# Fitting an antibody to a greasy helix with charged edges

How does an antibody cover a patch of hydrophobic side chains without stranding the charges around it? Burying leucine and phenylalanine is favorable, but a charged group stripped of water needs a partner. That is the problem posed by this largely helical site on a nucleotidyltransferase family protein from Cetobacterium.

Target sequence: MLKKDLYSHRSEILEICENEGIKKLMLFGSTAREESSSISDIDFLVEFKTNKSLFKIIALKHKLEDLLQNNVDLLTPDSLSPYFKNDVLKEAEIFYEA

Starting antibody Fv, heavy and light variable domains: VH: EVQLQESGPSLVKPSQTLSLTCSVTGDSSTFIGWSWIRKFPGNKLEYMGYIVYSGSTDYHPSLKSRISITRDTSKNQHYLQLSSVTTEDTATYYCANINGNYWGEGTLVTVSA VL: DIVLTQSPATLSVTPGDSVSLSCRASQSVSDLLHWYQQKSHESPRLLIKYASRLESGIPSRFSGSGSGTDFTLSINSVETEDFGMYFCQQLHDEPSTFGGGTKLEIK

The predicted pose of the binder on its target:
């Protein structure tokens, strides 16, 4: 998905974030770098206000995919390899913060 | 092309610990993690729990005091331990990926004196 | 725990019949529901994910519908290889739970 097309849905994504108890949502990867195509996956890093189960993370991924009609890779800090975590955090841009 | 295979004993005595291994071949690097599911006589399925790549686990509340799911990433293997078994733990045990589109062949474990 | 109730327990049909299998949840699971087939002496096979999304490699005669508490797996024109057990699974709440199954058998 192109970055501009993603941002056209921003208000809807923010509503999902508020309803799902998200502390912070960050965009990274090719979409954040403006190197994506219309079919590229969308990469988000998510932090919840409270600890969430794996199935709640999967449910959020599904909600975002339905809204955006695109594959969404949804990661948490715990799912990042230590070798990539610093690089991801350097390039990530805040999309939503509570 | 990911393949999962359960291995371990087919017969375990009551009060012993059931130990099973799931061996994974092929490229599973994009998977979230792995789960253990069992099928009782009478076709009842129970989701026992999972382990994610970080090592974090979650277990069915009824099993929480007896279950351990661990992994050895160097061997690409995941393990189930269920302690203090009874005849009610007789089941076919499966390993699967969390998304549920890859399953092992299953292994029947009978708990009997 | 969310209880999934599948009905009927057994469904006897002739090849070529079209059928619907029901899964009802004790509370809303949104669309976070999967359908599996399990034939005798085989592992479960994912058919439908997220209530209505056909898994890659599954024949188009299988379809799923529903949201919330009421879900349906439909098989249009049952084939001989379709006989076996069918299970639903919810992924909305932990622990994930399965329905009791529906046996599809030849009449």
């Amino acid at each position: 998905m192109l970055k501009k097309d993603l941002y056209s849905h921003r208000s809807e994504i923010l509503e999902i974030c508020e309803n799902e108890g998200i502390k912070k949502l960050m965009l990274f990867g090719s979409t954040a770098r403006e190197e994506s195509s219309s079919i590229s996956d969308i990469d988000f890093l998510v932090e919840f206000k409270t600890n969430k189960s794996l199935f709640k993370i999967i449910a959020l991924k599904h909600k975002l995919e339905d809204l955006l009609q695109n594959n969404v890779d949804l990661l948490t800090p715990d799912s990042l390899s230590p070798y990539f975590k610093n690089d991801v955090l350097k390039e990530a841009e805040i999309f939503y913060e509570a | 092309e990911v393949q999962l295979q359960e291995s371990g004993p087919s017969l375990v005595k009551p009060s012993q610990t059931l130990s099973l291994t799931c061996s994974v071949t092929g490229d599973s690097s994009t998977f979230i993690g792995w789960s253990w599911i069992r099928k009782f006589p009478g076709n009842k399925l129970e989701y026992m729990g999972y382990i994610v790549y970080s090592g974090s686990t979650d277990y069915h509340p009824s099993l929480k005091s007896r279950i351990s799911i661990t992994r050895d990433t160097s061997k690409n293997q995941h393990y189930l331990q269920l302690s203090s078994v009874t005849t009610e733990d007789t089941a076919t045990y499966y390993c699967a990926n969390i998304n549920g589109n890859y399953w092992g062949e299953g292994t029947l474990v009978t708990v009997s004196a | 725990d969310i209880v999934l109730t599948q009905s009927p327990a057994t469904l006897s049909v002739t090849p070529g019949d079209s059928v619907s299998l029901s899964c009802r949840a004790s509370q809303s699971v949104s669309d976070l529901l999967h359908w599996y087939q399990q034939k005798s002496h085989e592992s479960p096979r994912l058919l439908i994910k997220y209530a209505s999304r056909l898994e890659s490699g599954i024949p188009s005669r299988f379809s799923g519908s529903g949201s919330g508490t009421d879900f349906t797996l439909s098989i249009n024109s049952v084939e001989t290889e379709d006989f076996g057990m069918y299970f639903c699974q919810q992924l909305h709440d932990e622990p994930s739970t399965f329905g009791g199954g529906t046996k599809l058998e030849i009449k």

All structures and binding effects here are computed, and none is measured. Numbering runs sequentially along each chain. Antibody residues are marked heavy or light, and all others belong to the target.

In the starting model, the target's Phe55 is surrounded by heavy Tyr47 and Tyr50 and light Leu91, Glu94 and Ser96. Heavy Ile32, Tyr50 and Ile98 cover Leu54, with heavy Ile32 also reaching Ile58. Farther along the helix, light Leu32 meets Ala59, light Tyr50 rests against His62, and light Arg53 forms a salt bridge with Asp66. Each round is compared with the parent sequence, the best design up to that point.

## Round 1

What happens if we mutate heavy valine 52 to tryptophan and light histidine 92 to tryptophan? The pair is predicted to weaken binding, so the parent sequence stays.

Heavy Val52, in CDR-H2, only grazes Leu54, and light His92, in CDR-L3, only grazes Lys56. Larger rings might fill those gaps, but the variant cannot be placed reliably on the target. Crowding is possible, though we have no new contacts to judge by.

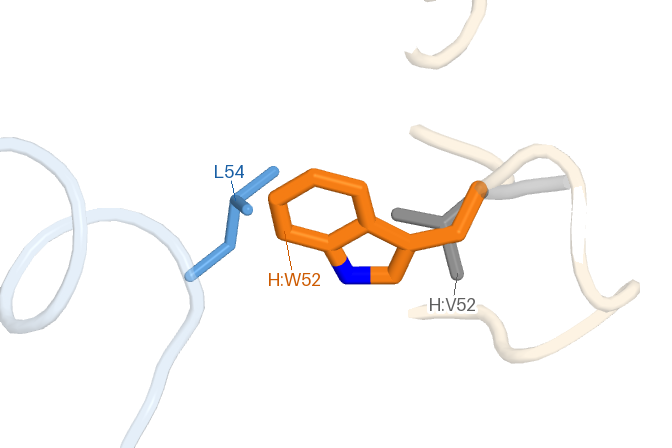
Heavy valine 52 to tryptophan near Leu54, overlaid on the parent's pose, with the old side chain gray, the new one orange and target residues blue. Only one of the repeated predictions is pictured each time, with dashes for its possible hydrogen bonds; the text follows the consensus of the predictions, so the two can differ.

## Round 2

Suppose heavy valine 52 to tryptophan is paired with light tyrosine 50 to serine? Computed binding goes down, and both mutations are dropped.

Serine is too small to replace the ring that light Tyr50, in CDR-L2, lays against His62. Again no dependable pose emerges. Heavy Trp52 is common to both rounds, which makes it suspect, but it is never tested alone.

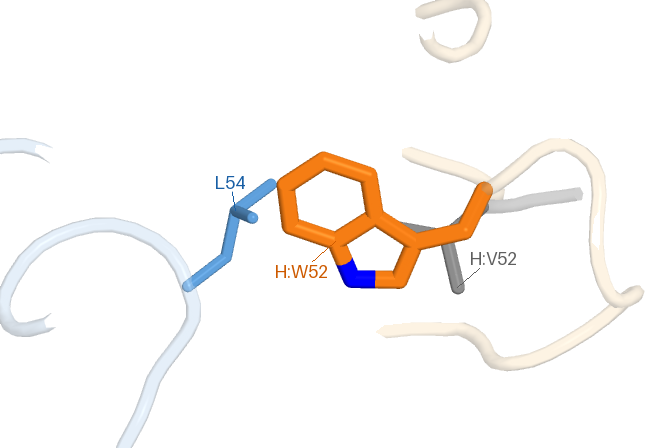
Heavy valine 52 to tryptophan beside Leu54, overlaid on the parent's pose.

## Round 3

What about heavy tyrosine 50 to phenylalanine with light tyrosine 50 to arginine? This variant is expected to be a weaker binder and is set aside.

The heavy mutation, in CDR-H2, removes only a hydroxyl from the ring covering Leu54 and Phe55. The light mutation trades the ring against His62 for a flexible positive chain. With the pose uncertain, we cannot say what either new residue touches.

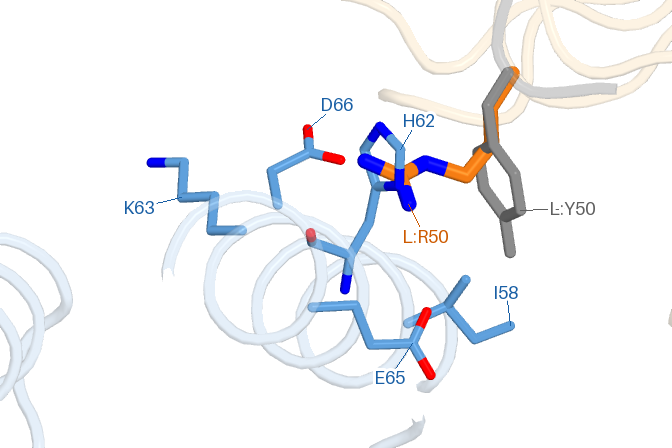
Light tyrosine 50 to arginine, overlaid on the parent's pose, with Ile58, His62, Lys63, Glu65 and Asp66.

## Round 4

And if heavy tyrosine 50 to phenylalanine comes with light tyrosine 50 to histidine? The combination is predicted to be harmful, leaving the parent sequence in place.

Histidine keeps a ring at the position facing His62, but a smaller, more polar one, and the pose is again unresolved. Serine, arginine and histidine all appear here in weaker predicted binders. We can infer that tyrosine's broad face may matter, although each replacement has a companion mutation.

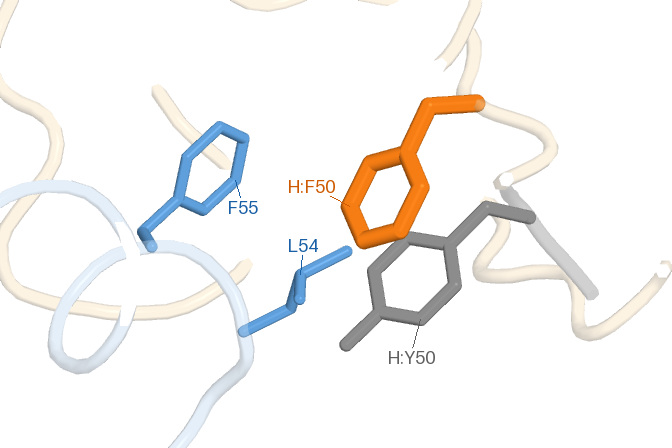
Heavy tyrosine 50 to phenylalanine, with Leu54 and Phe55.

## Round 5

How does the antibody respond to light aspartate 31 to leucine and light aspartate 93 to tryptophan? Predicted binding falls, and neither is kept.

Light Asp31, in CDR-L1, has no stable contact, while light Asp93, in CDR-L3, just brushes Lys56. Two water-loving side chains become hydrophobic, perhaps with nothing to bury them. The variant has no trustworthy pose, so the contacts cannot settle the cause.

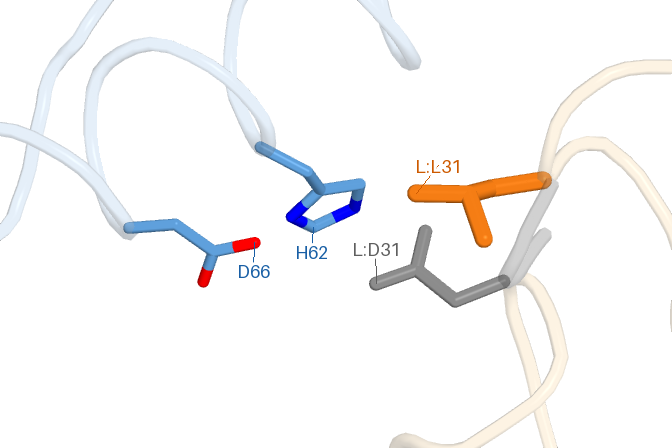
Light aspartate 31 to leucine, with His62 and Asp66.

## Round 6

What follows from light leucine 32 to threonine and light glutamate 94 to proline? They are predicted to weaken binding and are discarded.

Light Leu32, in CDR-L1, covers Ala59, and light Glu94, in CDR-L3, lies against Ser53 and Phe55. Threonine shortens the hydrophobic reach, while proline restricts the backbone and removes the carboxylate. Either could be costly, but the modelled placement is too uncertain to tell.

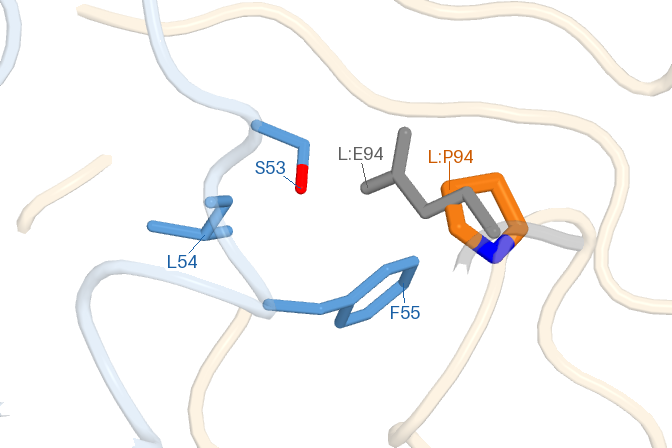
Light glutamate 94 to proline, with Ser53, Leu54 and Phe55.

## Round 7

Where does heavy tyrosine 50 to phenylalanine lead alongside light arginine 53 to isoleucine? Computed binding hardly moves, and the parent sequence is retained.

Heavy Phe50 still covers Leu54 and Phe55, suggesting that its hydroxyl is dispensable and that the light mutations are the likelier trouble in rounds 3 and 4. Light Ile53, in CDR-L2, loses the salt bridge and scarcely reaches Asp66. Meanwhile heavy Ile32 gains contact with Lys61, and heavy Asn99 settles against His62 with a hydrogen bond. These gains may offset the loss.

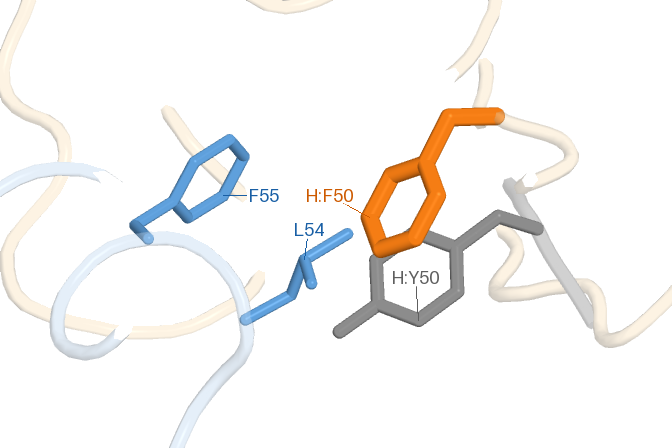
Heavy tyrosine 50 to phenylalanine, shown with Leu54 and Phe55.

## Round 8

What do we get from heavy serine 29 to lysine and light histidine 92 to aspartate? The pair is predicted to be harmless but no help, so it is not adopted.

Heavy position 29, in CDR-H1, has no lasting contact either way. Light Asp92 turns a glancing touch on Lys56 into a salt bridge, and light Leu32 also meets that lysine. An exposed ion pair may barely repay the cost of displacing its water.

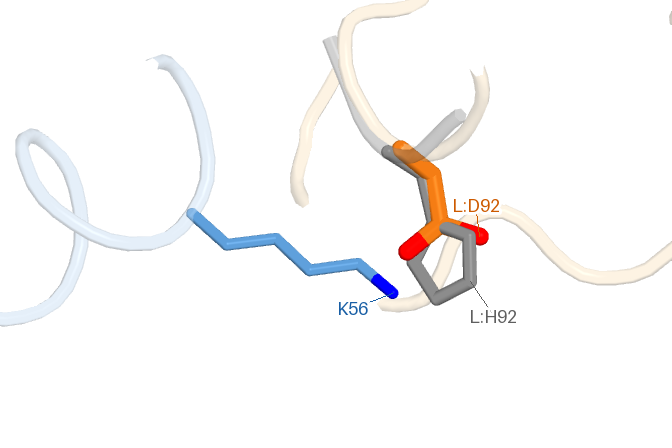
Light histidine 92 to aspartate beside Lys56, with the parent overlaid on the new pose.

## Round 9

What comes of light aspartate 31 to glutamine and light aspartate 93 to glutamate? Predicted binding is essentially unchanged, and the parent sequence stands.

Neither new side chain holds a target contact, so the faint touch of light Asp93 on Lys56 is gone. Both positions probably face mostly water, which would explain why this polar pair is tolerated better than the hydrophobic pair of round 5.

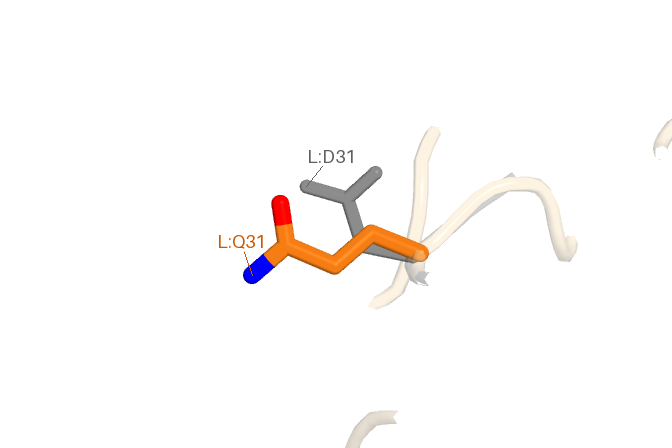
Light aspartate 31 to glutamine, with the parent overlaid on the new pose and no target residue near enough to draw.

## Round 10

What is the effect of heavy asparagine 99 to aspartate with light arginine 53 to lysine? Together they are predicted to strengthen binding, and both enter the parent sequence.

Heavy Asn99, in CDR-H3, has no persistent contact in the old parent, whereas heavy Asp99 hydrogen-bonds to His62. Light Lys53 preserves the bridge to Asp66. Heavy Ile32 also gains Lys61, and heavy Val52 closes onto Leu54. Round 7 offers a His62 bond too, so the advantage here may lie in using a charged acceptor, or in keeping the salt bridge as well.

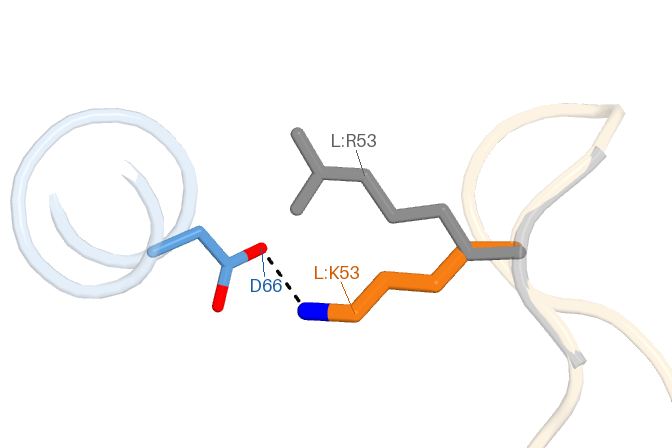
Light arginine 53 to lysine beside Asp66, with the previous parent overlaid on the new pose.

## Round 11

How do light leucine 91 to valine and light aspartate 93 to lysine fare? The variant is expected to bind about as well as the parent sequence, which remains.

Light Val91, in CDR-L3, still contacts Phe55 despite being shorter. Light Lys93 gives up the marginal contact with Lys56. Light Leu32 picks up Ala59, and light Glu94 gains hydrogen bonds to Ser53 and the Leu54 backbone. The contacts do not explain why these additions bring no net benefit.

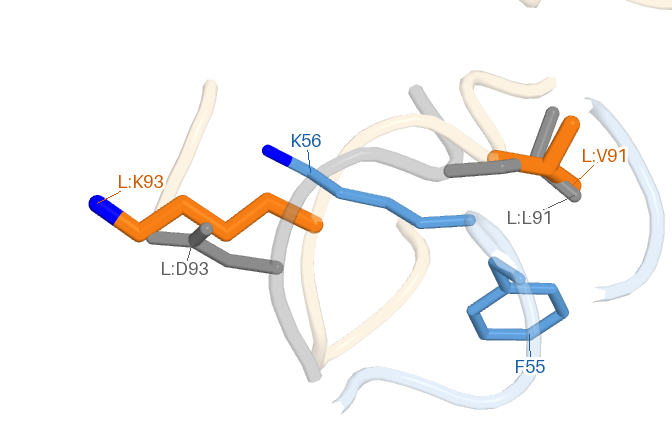
Light leucine 91 to valine and light aspartate 93 to lysine, with Phe55 and Lys56.

## Round 12

What if we mutate heavy threonine 30 to arginine and light serine 30 to glutamate? Computed binding goes up, and both are carried forward.

Heavy Thr30, in CDR-H1, makes no steady contact. Arginine's long chain reaches Asp41 and Asp73, forming salt bridges with both, and lies against Asn71. This apparently outweighs the nearby positive charge of Lys61. Light position 30, in CDR-L1, stays clear of the target, so the arginine is the likelier contributor, though it is not isolated.

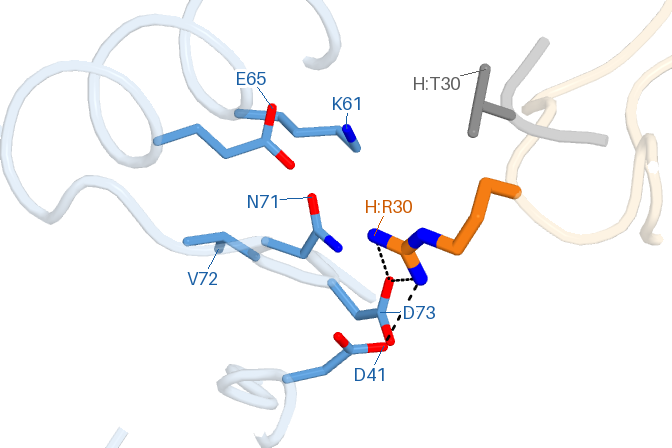
Heavy threonine 30 to arginine, with Asp41, Lys61, Glu65, Asn71, Val72 and Asp73.

## Round 13

What should we expect from heavy glycine 33 to leucine and heavy serine 54 to aspartate? They are predicted to weaken binding sharply and are rejected.

Heavy Gly33, in CDR-H1, has no steady contact, and heavy position 54, in CDR-H2, has none before or after. The new leucine meets the target's Leu54 and Ile58, but the antibody shifts. Heavy Ile98 gains Ile58, while heavy Ile32 loses it, heavy Val52 leaves Leu54, and light His92 leaves Lys56. The added bulk seems to displace existing packing.

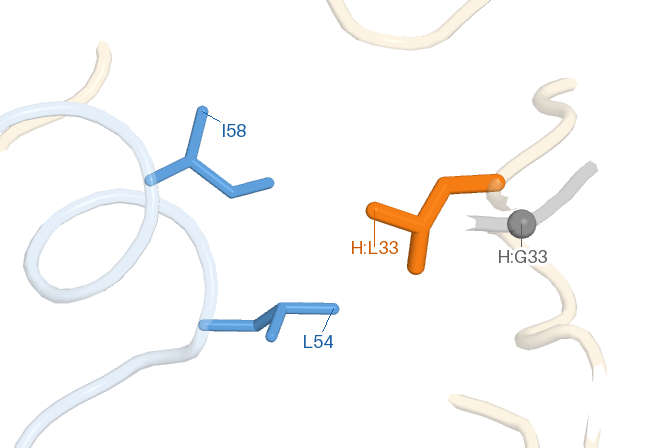
Heavy glycine 33 to leucine, with Leu54 and Ile58.

## Round 14

And heavy glycine 33 to leucine with heavy tryptophan 34 to phenylalanine? This is expected to be a much weaker binder, so the parent sequence holds.

Heavy Leu33 now touches Leu54 and Ser79, and the pose moves again. Neighboring heavy position 34 has no steady target contact with either ring. Two large predicted losses share the leucine, suggesting that glycine provides needed space or backbone freedom.

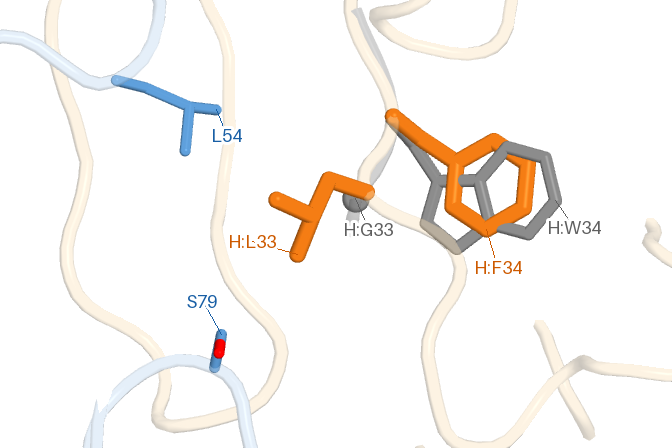
Heavy glycine 33 to leucine and heavy tryptophan 34 to phenylalanine, with Leu54 and Ser79 and the parent overlaid on the new pose.

## Round 15

What do light histidine 92 to tyrosine and light aspartate 93 to threonine do? The pair is predicted to be helpful and joins the parent sequence.

By now light His92 lies against Lys56, and tyrosine keeps that contact with a broader ring, suited to lysine's hydrocarbon stem. Light Thr93 skims Ser53 and Phe55, where the aspartate has no steady contact. Light Leu32 gains Ala59, and light Glu94 hydrogen-bonds to Ser53 and the Leu54 backbone. Those gains also appear in round 11 without benefit, so the new side chains probably contribute, in unknown shares.

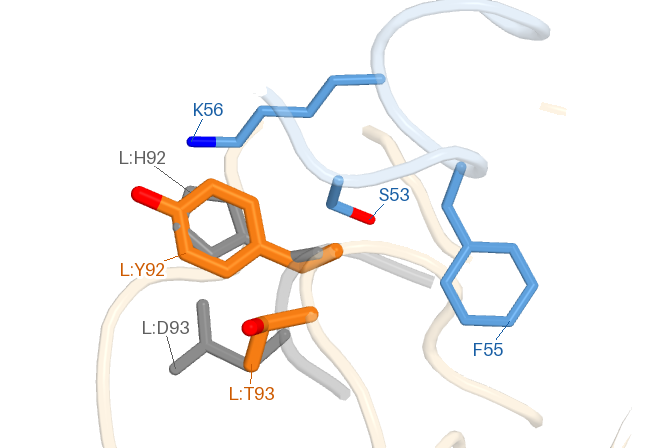
Light histidine 92 to tyrosine and light aspartate 93 to threonine, with Ser53, Phe55 and Lys56.

## The resulting antibody

The best design overall combines heavy Arg30 and Asp99 with light Glu30, Lys53, Tyr92 and Thr93. It is predicted to bind far more strongly than the start, with moderate confidence in the modelled interface.

Final sequence: VH: EVQLQESGPSLVKPSQTLSLTCSVTGDSSRFIGWSWIRKFPGNKLEYMGYIVYSGSTDYHPSLKSRISITRDTSKNQHYLQLSSVTTEDTATYYCANIDGNYWGEGTLVTVSA VL: DIVLTQSPATLSVTPGDSVSLSCRASQSVEDLLHWYQQKSHESPRLLIKYASKLESGIPSRFSGSGSGTDFTLSINSVETEDFGMYFCQQLYTEPSTFGGGTKLEIK

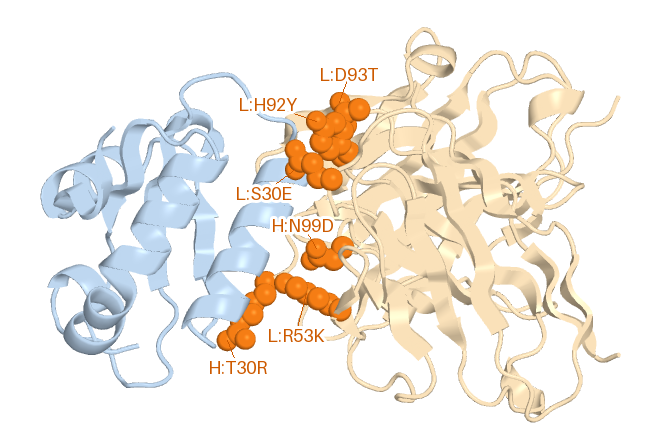
The final complex, with the target pale blue, the antibody pale orange and side chains that differ from the start as orange spheres.

## What does this target want?

The predictions favor a snug hydrophobic center. Heavy Tyr47, Tyr50 and Ile98 join light Leu91, Glu94 and Ser96 around Phe55. Heavy Tyr50 and Val52 cover Leu54, and heavy Ile32 covers Ile58 and Lys61. Phenylalanine at heavy 50 and valine at light 91 appear tolerable. Light Leu32 against Ala59, light Tyr50 against Ala59 and His62, and light Tyr92 against Lys56 extend the packing.

Around the edge, they favor matched polar partners: a long positive side chain at heavy 30 for Asp41, another at light 53 for Asp66, a carboxylate at heavy 99 for His62, and light Glu94 for Ser53 and the Leu54 backbone.

Above all, they argue against bulk at heavy 33. More tentatively, since mutations come in pairs, they disfavor tryptophan at heavy 52, replacing light Tyr50, large hydrophobic groups at light 31 and 93, and combining threonine at light 32 with proline at light 94.